# Designing a minibinder against an ArsR-family regulator

A long, positively charged lysine stands among mostly nonpolar neighbors at the mainly helical binding site of this target, a putative ArsR-family transcriptional regulator from Clostridiaceae. The binder has 65 residues and three helices. All structures and binding changes here are a model's predictions, not observations.

Target sequence: MKIVDIFKALADENRIKIIKMLACCDMCVCDICGNLNLSQPAVSHHLKILSDSGLLNTTRKGKWIYYSLNRETFNSLQNEIDILLTKPAECPYKKYDCECSGIFYDVVE

Starting binder: NNSSAAESAKFKRTYKRVERMLRKSGRDEELEAFKKEVDEMKSPEAKLIIAQLWLIGVIIDLLNQ

Predicted complex (target, then binder):
């Protein structure tokens, strides 16, 4: 699953609203439609986009499909973001000794 | 499950990061909206999702600059 596909799925105000609703509780399409000013086909389209990106789980209960958030996907996405925002332990561009890291390899590794 | 302590720590780190990024960007009205949305969620799991959504949104904004 690619991070860019997740970002594309999140780039819509209605899809963000759906995720916030599902953060509160699991819902079927009817529950979601009742809280959005959208047709049921439009909501179903958004749910498909979110599900295909791995952001949602589905559970069938009789004739109803209930949606829940895939928390592991959100945690994995955050972990990738945390890596991007963290200074790397080893930088290939830092070839010179400086006063602040004279024994860098012995301390950091 | 027994991972609630780890999730609470993740929430606190995520919350603080979003707060800092919004404050440093001068986005004080969004910072207040963020705090309000988190406070309105009743479960720690829902609070974490909200904080993660805000983090993602701020990162997307930075990438579009």
């Amino acid at each position: 699953m690619k991070i860019v596909d997740i970002f594309k799925a999140l780039a819509d105000e209605n899809r963000i609203k759906i995720i916030k609703m599902l953060a509160c509780c699991d819902m079927c399409v009817c529950d979601i439609c009742g809280n959005l000013n959208l047709s049921q086909p439009a909501v179903s389209h958004h749910l498909k986009i979110l599900s295909d990106s791995g952001l949602l789980n589905t559970t069938r209960k009789g004739k109803w499909i209930y949606y829940s958030l895939n928390r592991e996907t959100f945690n994995s996405l955050q972990n990738e973001i945390d890596i991007l925002l963290t200074k790397p332990a080893e930088c290939p561009y830092k070839k010179y000794d400086c006063e602040c890291s004279g024994i860098f390899y012995d301390v950091v590794e | 499950n027994n991972s609630s302590a780890a999730e609470s720590a993740k929430f606190k780190r995520t919350y603080k990061r979003v707060e800092r990024m919004l404050r440093k960007s001068g986005r004080d009205e969004e910072l207040e909206a963020f705090k309000k949305e988190v406070d309105e969620m009743k479960s720690p799991e829902a609070k974490l999702i909200i904080a993660q959504l805000w983090l993602i949104g701020v990162i997307i904004d930075l990438l579009n600059q």

Each mutant is built on the running best, initially the starting design. Residues belong to the binder unless marked as the target's.

## Ala46 to Asp, Ile49 to Leu, Ile59 to Leu

What is the predicted binding outcome of these substitutions?

Result: A large reduction, with no reliable binding pose. In helix 3, Ala46 and Ile49 normally meet target Ala23, and Ile59 meets target Ile81 and Leu85. Aspartate brings charge to a nonpolar contact while the leucines reshape the packing; any could be responsible.

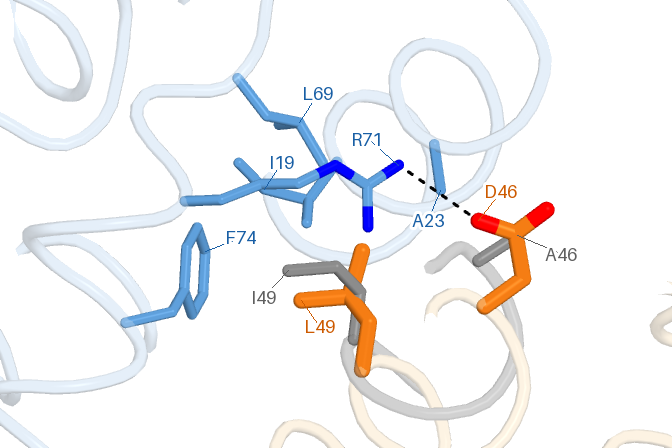
Ile49 to Leu and Ala46 to Asp near target Ala23, Leu69 and Phe74, with old side chains gray, new ones orange and target residues blue. These views use one predicted model apiece and draw its polar contacts as dashes; the text goes by what most predictions agree on, which may be fewer bonds.

## Leu48 to Arg, Ile50 to Arg, Ile60 to Arg

Is this mutant predicted to improve on the running best?

Result: No, a long step backward, and its placement is uncertain. Ile50 lies against target Lys20, which arginine may repel. Leu48 and Ile60 contribute little contact, but charging them could disturb the binder's fold.

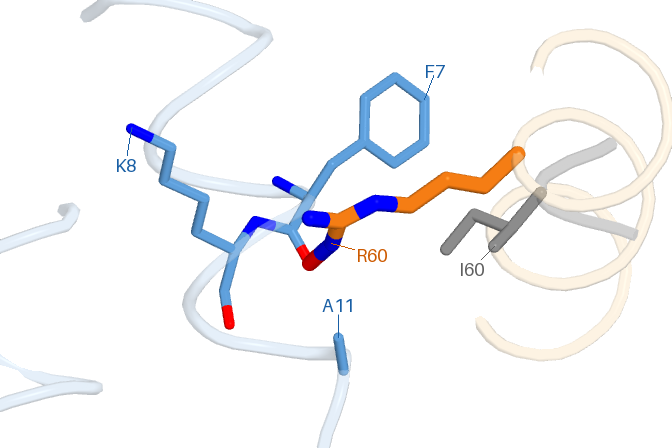
Ile60 to Arg, with target Phe7, Lys8 and Ala11.

## Glu37 to Gln, Ile49 to Pro

Should we expect this mutant to bind worse than the running best?

Result: Yes, far worse, with no dependable pose. Glutamine lacks the charge for helix 2's salt bridge from Glu37 to target Lys20. Proline probably distorts helix 3 where Ile49 meets target Ala23, Leu69 and Phe74.

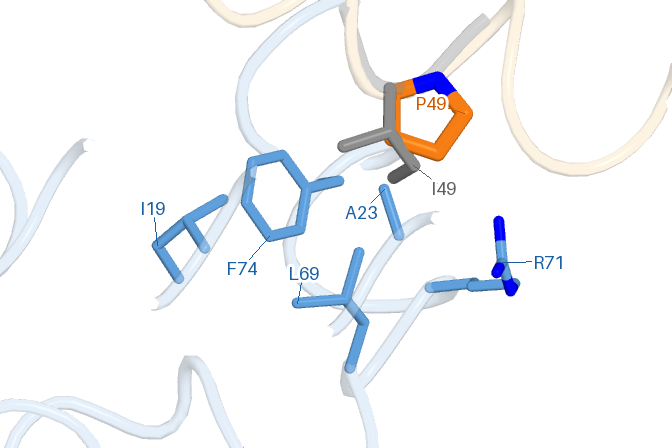
Ile49 to Pro near target Ala23, Leu69 and Phe74.

## Lys10 to Gln, Glu37 to Arg, Gln52 to Asn

Is it correct that this mutant outperforms the running best in predicted binding?

Result: Incorrect; it underperforms badly and cannot be placed confidently. Arg37 would confront target Lys20 with like charge. The other substitutions shorten hydrogen-bonding side chains: Lys10 reaches target Asn79, and Gln52 target Asn75 and Gln78.

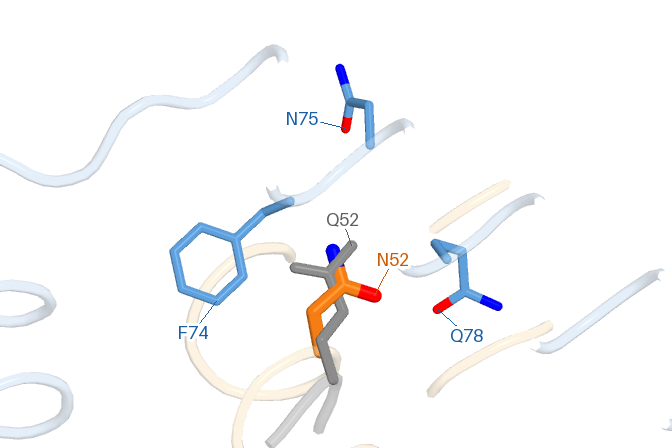
Gln52 to Asn beside target Phe74, Asn75 and Gln78.

## Lys10 to Leu, Met41 to Tyr

Is this mutant predicted to bind less well than the running best?

Result: No, it binds better in the model and becomes the running best. Leu10, in helix 1, gives up the hydrogen bond to target Asn79 but still rests on target Gln78. In a loop, Tyr41 inherits methionine's contact with target Cys24. Its broad ring may cover that spot better, though the contacts alone don't explain the gain.

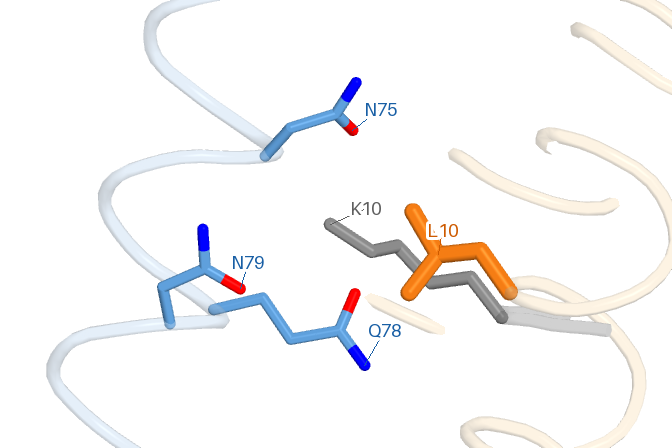
Lys10 to Leu beside target Asn75, Gln78 and Asn79.

## Glu37 to Thr, Leu48 to Ala, Leu63 to Glu

Is the predicted effect on affinity enhancing, neutral or detrimental?

Result: Strongly detrimental, leaving no trustworthy pose. Threonine cannot form the salt bridge to target Lys20. Leu48 and Leu63 only graze the target, although glutamate may be unwelcome near target Phe7.

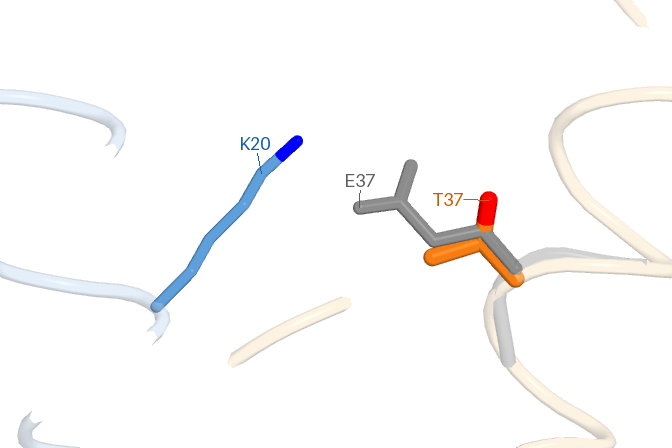
Glu37 to Thr near target Lys20, with the mutant laid onto the earlier design's pose.

## Glu7 to Ala, Thr14 to Asn, Met21 to Ile

What happens to predicted binding with these substitutions?

Result: An improvement, and all three are carried forward. Along helix 1, position 7 has no lasting contact before or after, and Asn14 keeps threonine's hydrogen bond to target Gln78. Ile21 reaches target Val108, unlike methionine, while Leu55 gains target Leu85. Added nonpolar packing may explain the benefit.

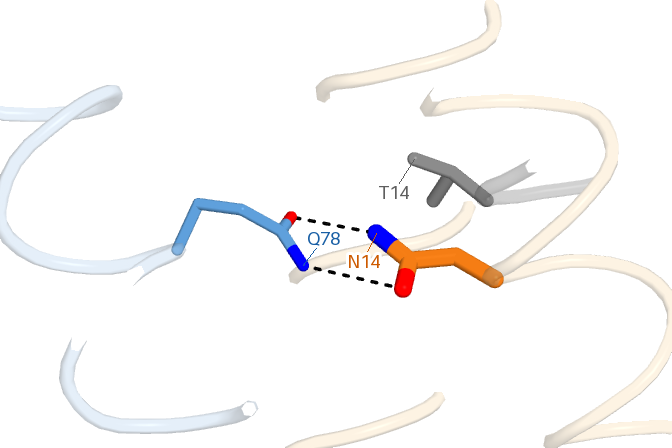
Thr14 to Asn beside target Gln78.

## Glu37 to Leu, Ala46 to Gly, Ile59 to Ala

Does the model rate this mutant an improvement on the running best?

Result: No, a major step backward. Leu37 loses the salt bridge to target Lys20, Ala59 retains target Leu85 but loses target Phe104, and Gly46 only skims target Ala23. Helix 1 also loses packing on target Val107 and Val108. The missing charge and smaller Ala59 are plausible causes.

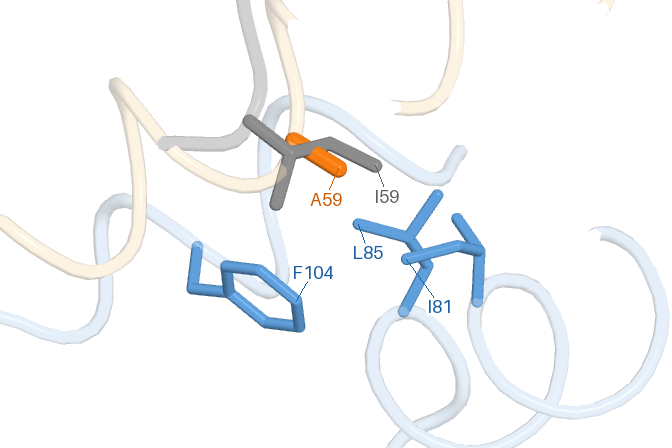
Ile59 to Ala near target Ile81, Leu85 and Phe104.

## Arg13 to His, Leu53 to Tyr, Leu55 to Ile

Is this mutant expected to bind worse than the running best?

Result: Yes, much worse. His13, shorter and mostly neutral, loses arginine's salt bridge to target Asp82. Tyr53 keeps target Ile16 and Lys20 but misses target Ile19, and Ile55 keeps target Ile81 but misses target Leu85. Leucine's shape seems better suited to these nonpolar spots.

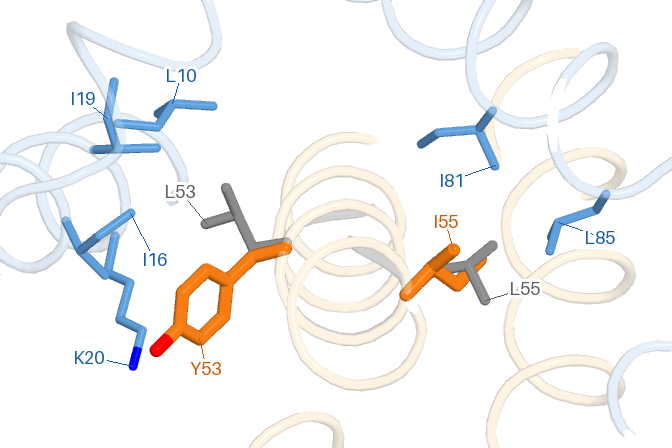
Leu53 to Tyr and Leu55 to Ile among target Ile16, Ile19, Lys20, Ile81 and Leu85.

## Arg17 to Pro, Lys24 to Arg, Ile56 to Thr

Is it right to say this mutant beats the running best in predicted binding?

Result: Incorrect; it falls far short. Pro17 forfeits a salt bridge to target Asp82 and may kink helix 1. Smaller, polar Thr56 keeps target Phe7 but loses target Leu77 and Ile81. Arg24 adds a hydrogen bond to the backbone of target Val107, evidently too little to compensate.

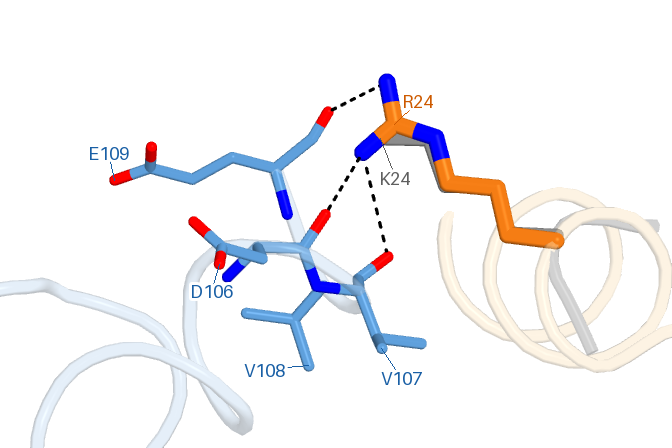
Lys24 to Arg beside target Asp106, Val107, Val108 and Glu109.

## Arg13 to Gln, Ile49 to Met, Leu55 to Arg

Does this mutant bind less well than the running best in the model?

Result: Yes, far less well, and no convincing pose emerges. Gln13 removes a charge paired with target Asp82, while Arg55 would press one against nonpolar target Ile81 and Leu85. Flexible methionine may also fit Ile49's niche poorly.

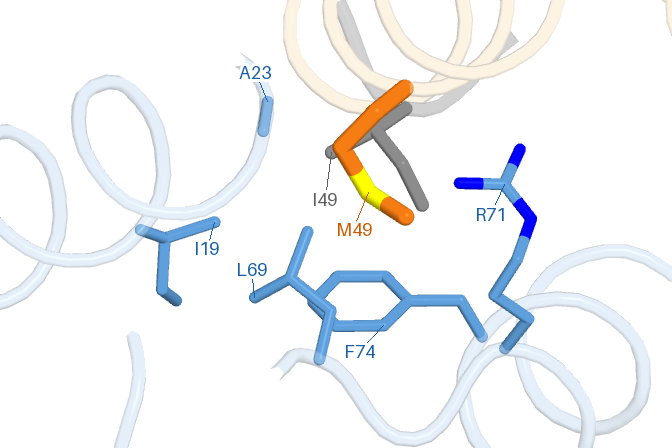
Ile49 to Met near target Ala23, Leu69 and Phe74.

## Ser3 to Glu, Ala46 to Gly, Gln52 to Leu

How would you classify the predicted effect on affinity: enhancing, neutral or detrimental?

Result: Enhancing, so this becomes the running best. Gln52 hydrogen-bonds to target Gln78 and the backbone of target Phe74; Leu52 instead nestles against target Leu77, Gln78 and Ile81. This largely nonpolar patch may prefer leucine, though no mutant tests it alone. Glu3 only brushes target Arg71. Gly46 loosens its contact with target Ala23, which Tyr41 now covers, so glycine here need not prevent a gain.

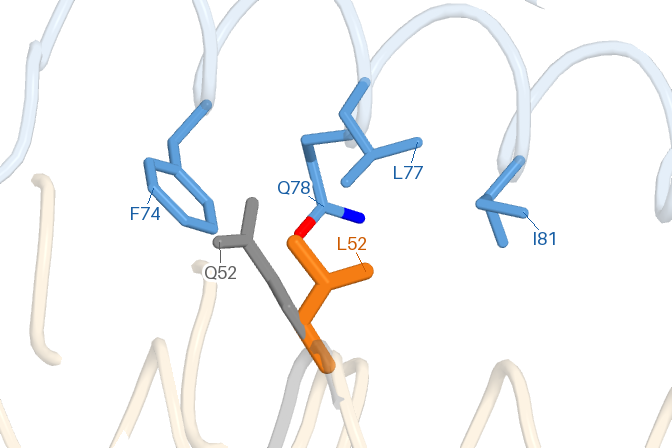
Gln52 to Leu among target Phe74, Leu77, Gln78 and Ile81.

## Lys24 to Tyr, Ile50 to Val, Ile56 to Pro

What binding outcome is predicted for this mutant?

Result: A steep reduction, with the pose unresolved. Pro56 likely disrupts helix 3 where it meets target Phe7, Leu77 and Ile81. Tyr24 may miss lysine's hydrogen bond to the backbone of target Asp106, and Val50 offers target Lys20 less surface.

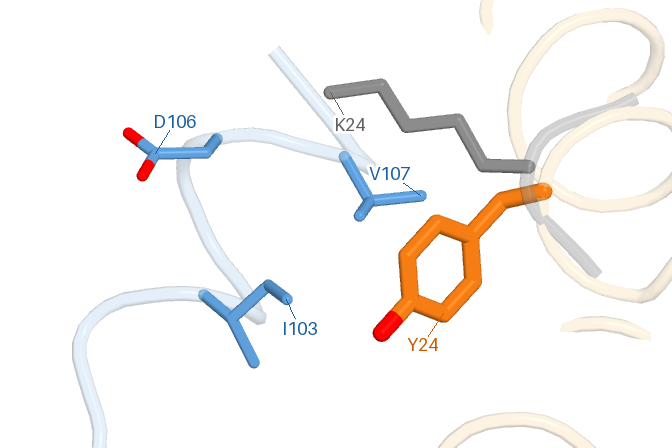
Lys24 to Tyr near target Ile103, Asp106 and Val107.

## Glu37 to Lys, Leu53 to Ile, Ile59 to Ala

Is this mutant a predicted improvement on the running best?

Result: No, a large step backward, without a credible pose. Lys37 would repel target Lys20. Isoleucine branches closer to the backbone than Leu53 and may fit poorly against target Ile16 and Ile19, while Ala59 offers little to target Leu84 and Leu85.

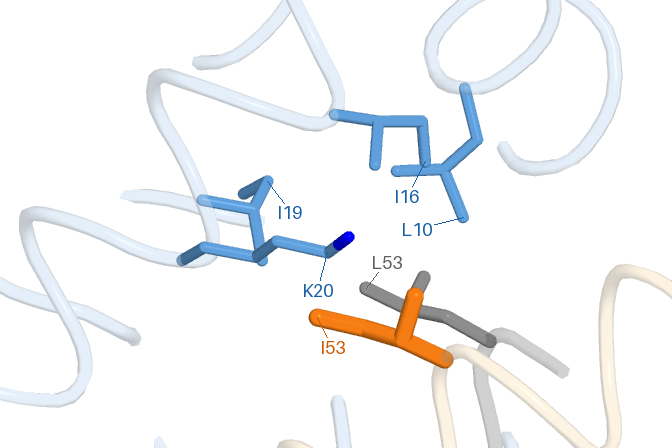
Leu53 to Ile near target Leu10, Ile16, Ile19 and Lys20.

## Glu3 to Leu, Tyr41 to Leu, Leu48 to Ile

Should this mutant bind worse than the running best, according to the model?

Result: Yes, far worse. Leu41 still touches target Cys24 but loses tyrosine's contact with target Ala23 and its hydrogen bond to the backbone of target Lys20. Positions 3 and 48 are marginal before and after, so the lost ring and hydroxyl are the likeliest cause.

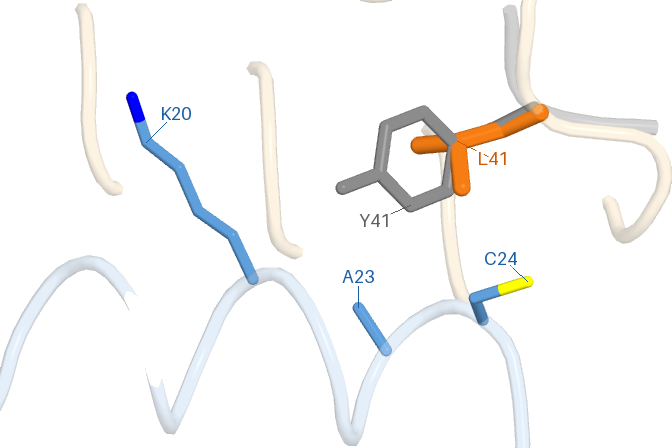
Tyr41 to Leu beside target Lys20, Ala23 and Cys24.

## Glu37 to Asp, Leu52 to Met, Leu53 to Ser

Is it correct that this mutant is predicted to outperform the running best?

Result: Incorrect; it trails by a wide margin. Asp37 preserves the salt bridge but no longer packs along target Lys20. Small, polar Ser53 loses target Ile19 and Lys20, and Met52 trades target Ile81 for target Phe74. Keeping the charge pair apparently cannot offset thinner packing.

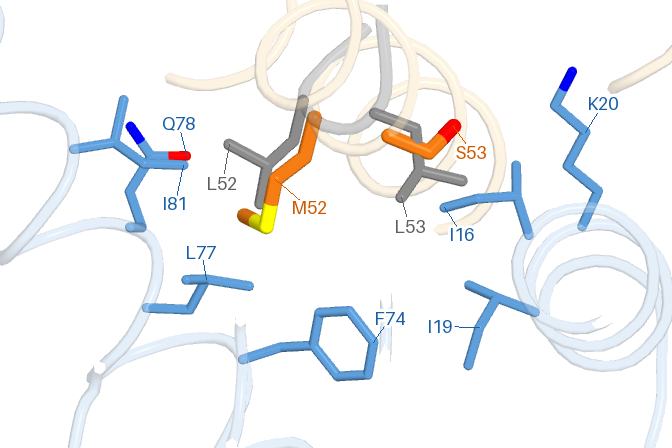
Leu52 to Met and Leu53 to Ser among target Ile16, Ile19, Lys20, Phe74 and Ile81.

## Glu37 to Asp, Leu55 to Trp

Is this mutant expected to bind less well than the running best?

Result: Yes, much less well, with no settled pose. Tryptophan may be too bulky for Leu55's place against target Ile81 and Leu85. Shorter Asp37 could also contribute, as it appears in the previous mutant too.

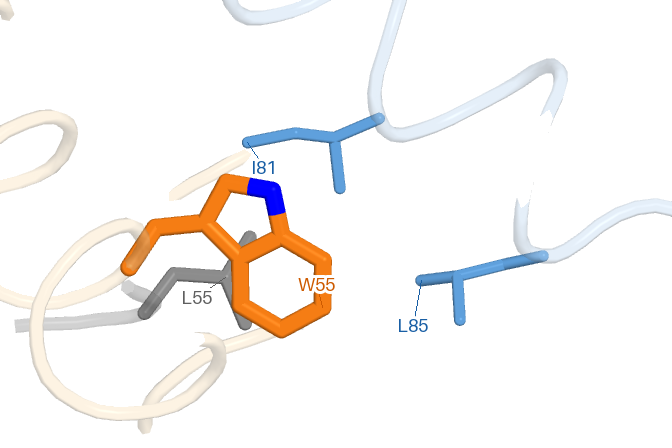
Leu55 to Trp beside target Ile81 and Leu85.

## What this target wants from a binder

The best design overall carries Glu3, Ala7, Leu10, Asn14, Ile21, Tyr41, Gly46 and Leu52. It is predicted to bind far better than the start, with a confidently modelled interface.

Final binder: NNESAAASALFKRNYKRVERILRKSGRDEELEAFKKEVDEYKSPEGKLIIALLWLIGVIIDLLNQ

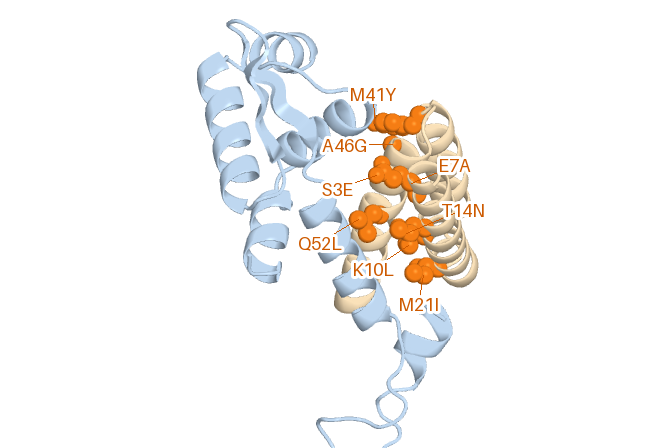
The final complex, with the target pale blue, the binder pale orange and side chains that differ from the start as orange spheres.

Because substitutions always come in groups, individual preferences remain inferences. The predictions favor a medium-sized, branched, nonpolar face on helix 3: Ile49 against target Ala23, Leu69 and Phe74; Leu53 against target Ile16 and Ile19; Leu52 and Ile56 against target Leu77 and Ile81; and Leu55 and Ile59 against target Leu85.

Around target Lys20, they favor glutamate at 37 for charge and reach, isoleucine at 50 for packing, and tyrosine at 41 for a backbone hydrogen bond. On helix 1, they favor Arg13 and Arg17 pairing with target Asp82, and Asn14 hydrogen-bonding to target Gln78. Near the target's C terminus, Ile21 supplies nonpolar contact while Arg20 and Lys24 bond to its backbone.

The predictions argue against prolines within the helices, positive charge facing target Lys20, and charged, tiny or oversized side chains at the main nonpolar positions. Even swaps between leucine and isoleucine in helix 3 appear only in mutants predicted to bind far worse, so shape may matter as much as hydrophobicity.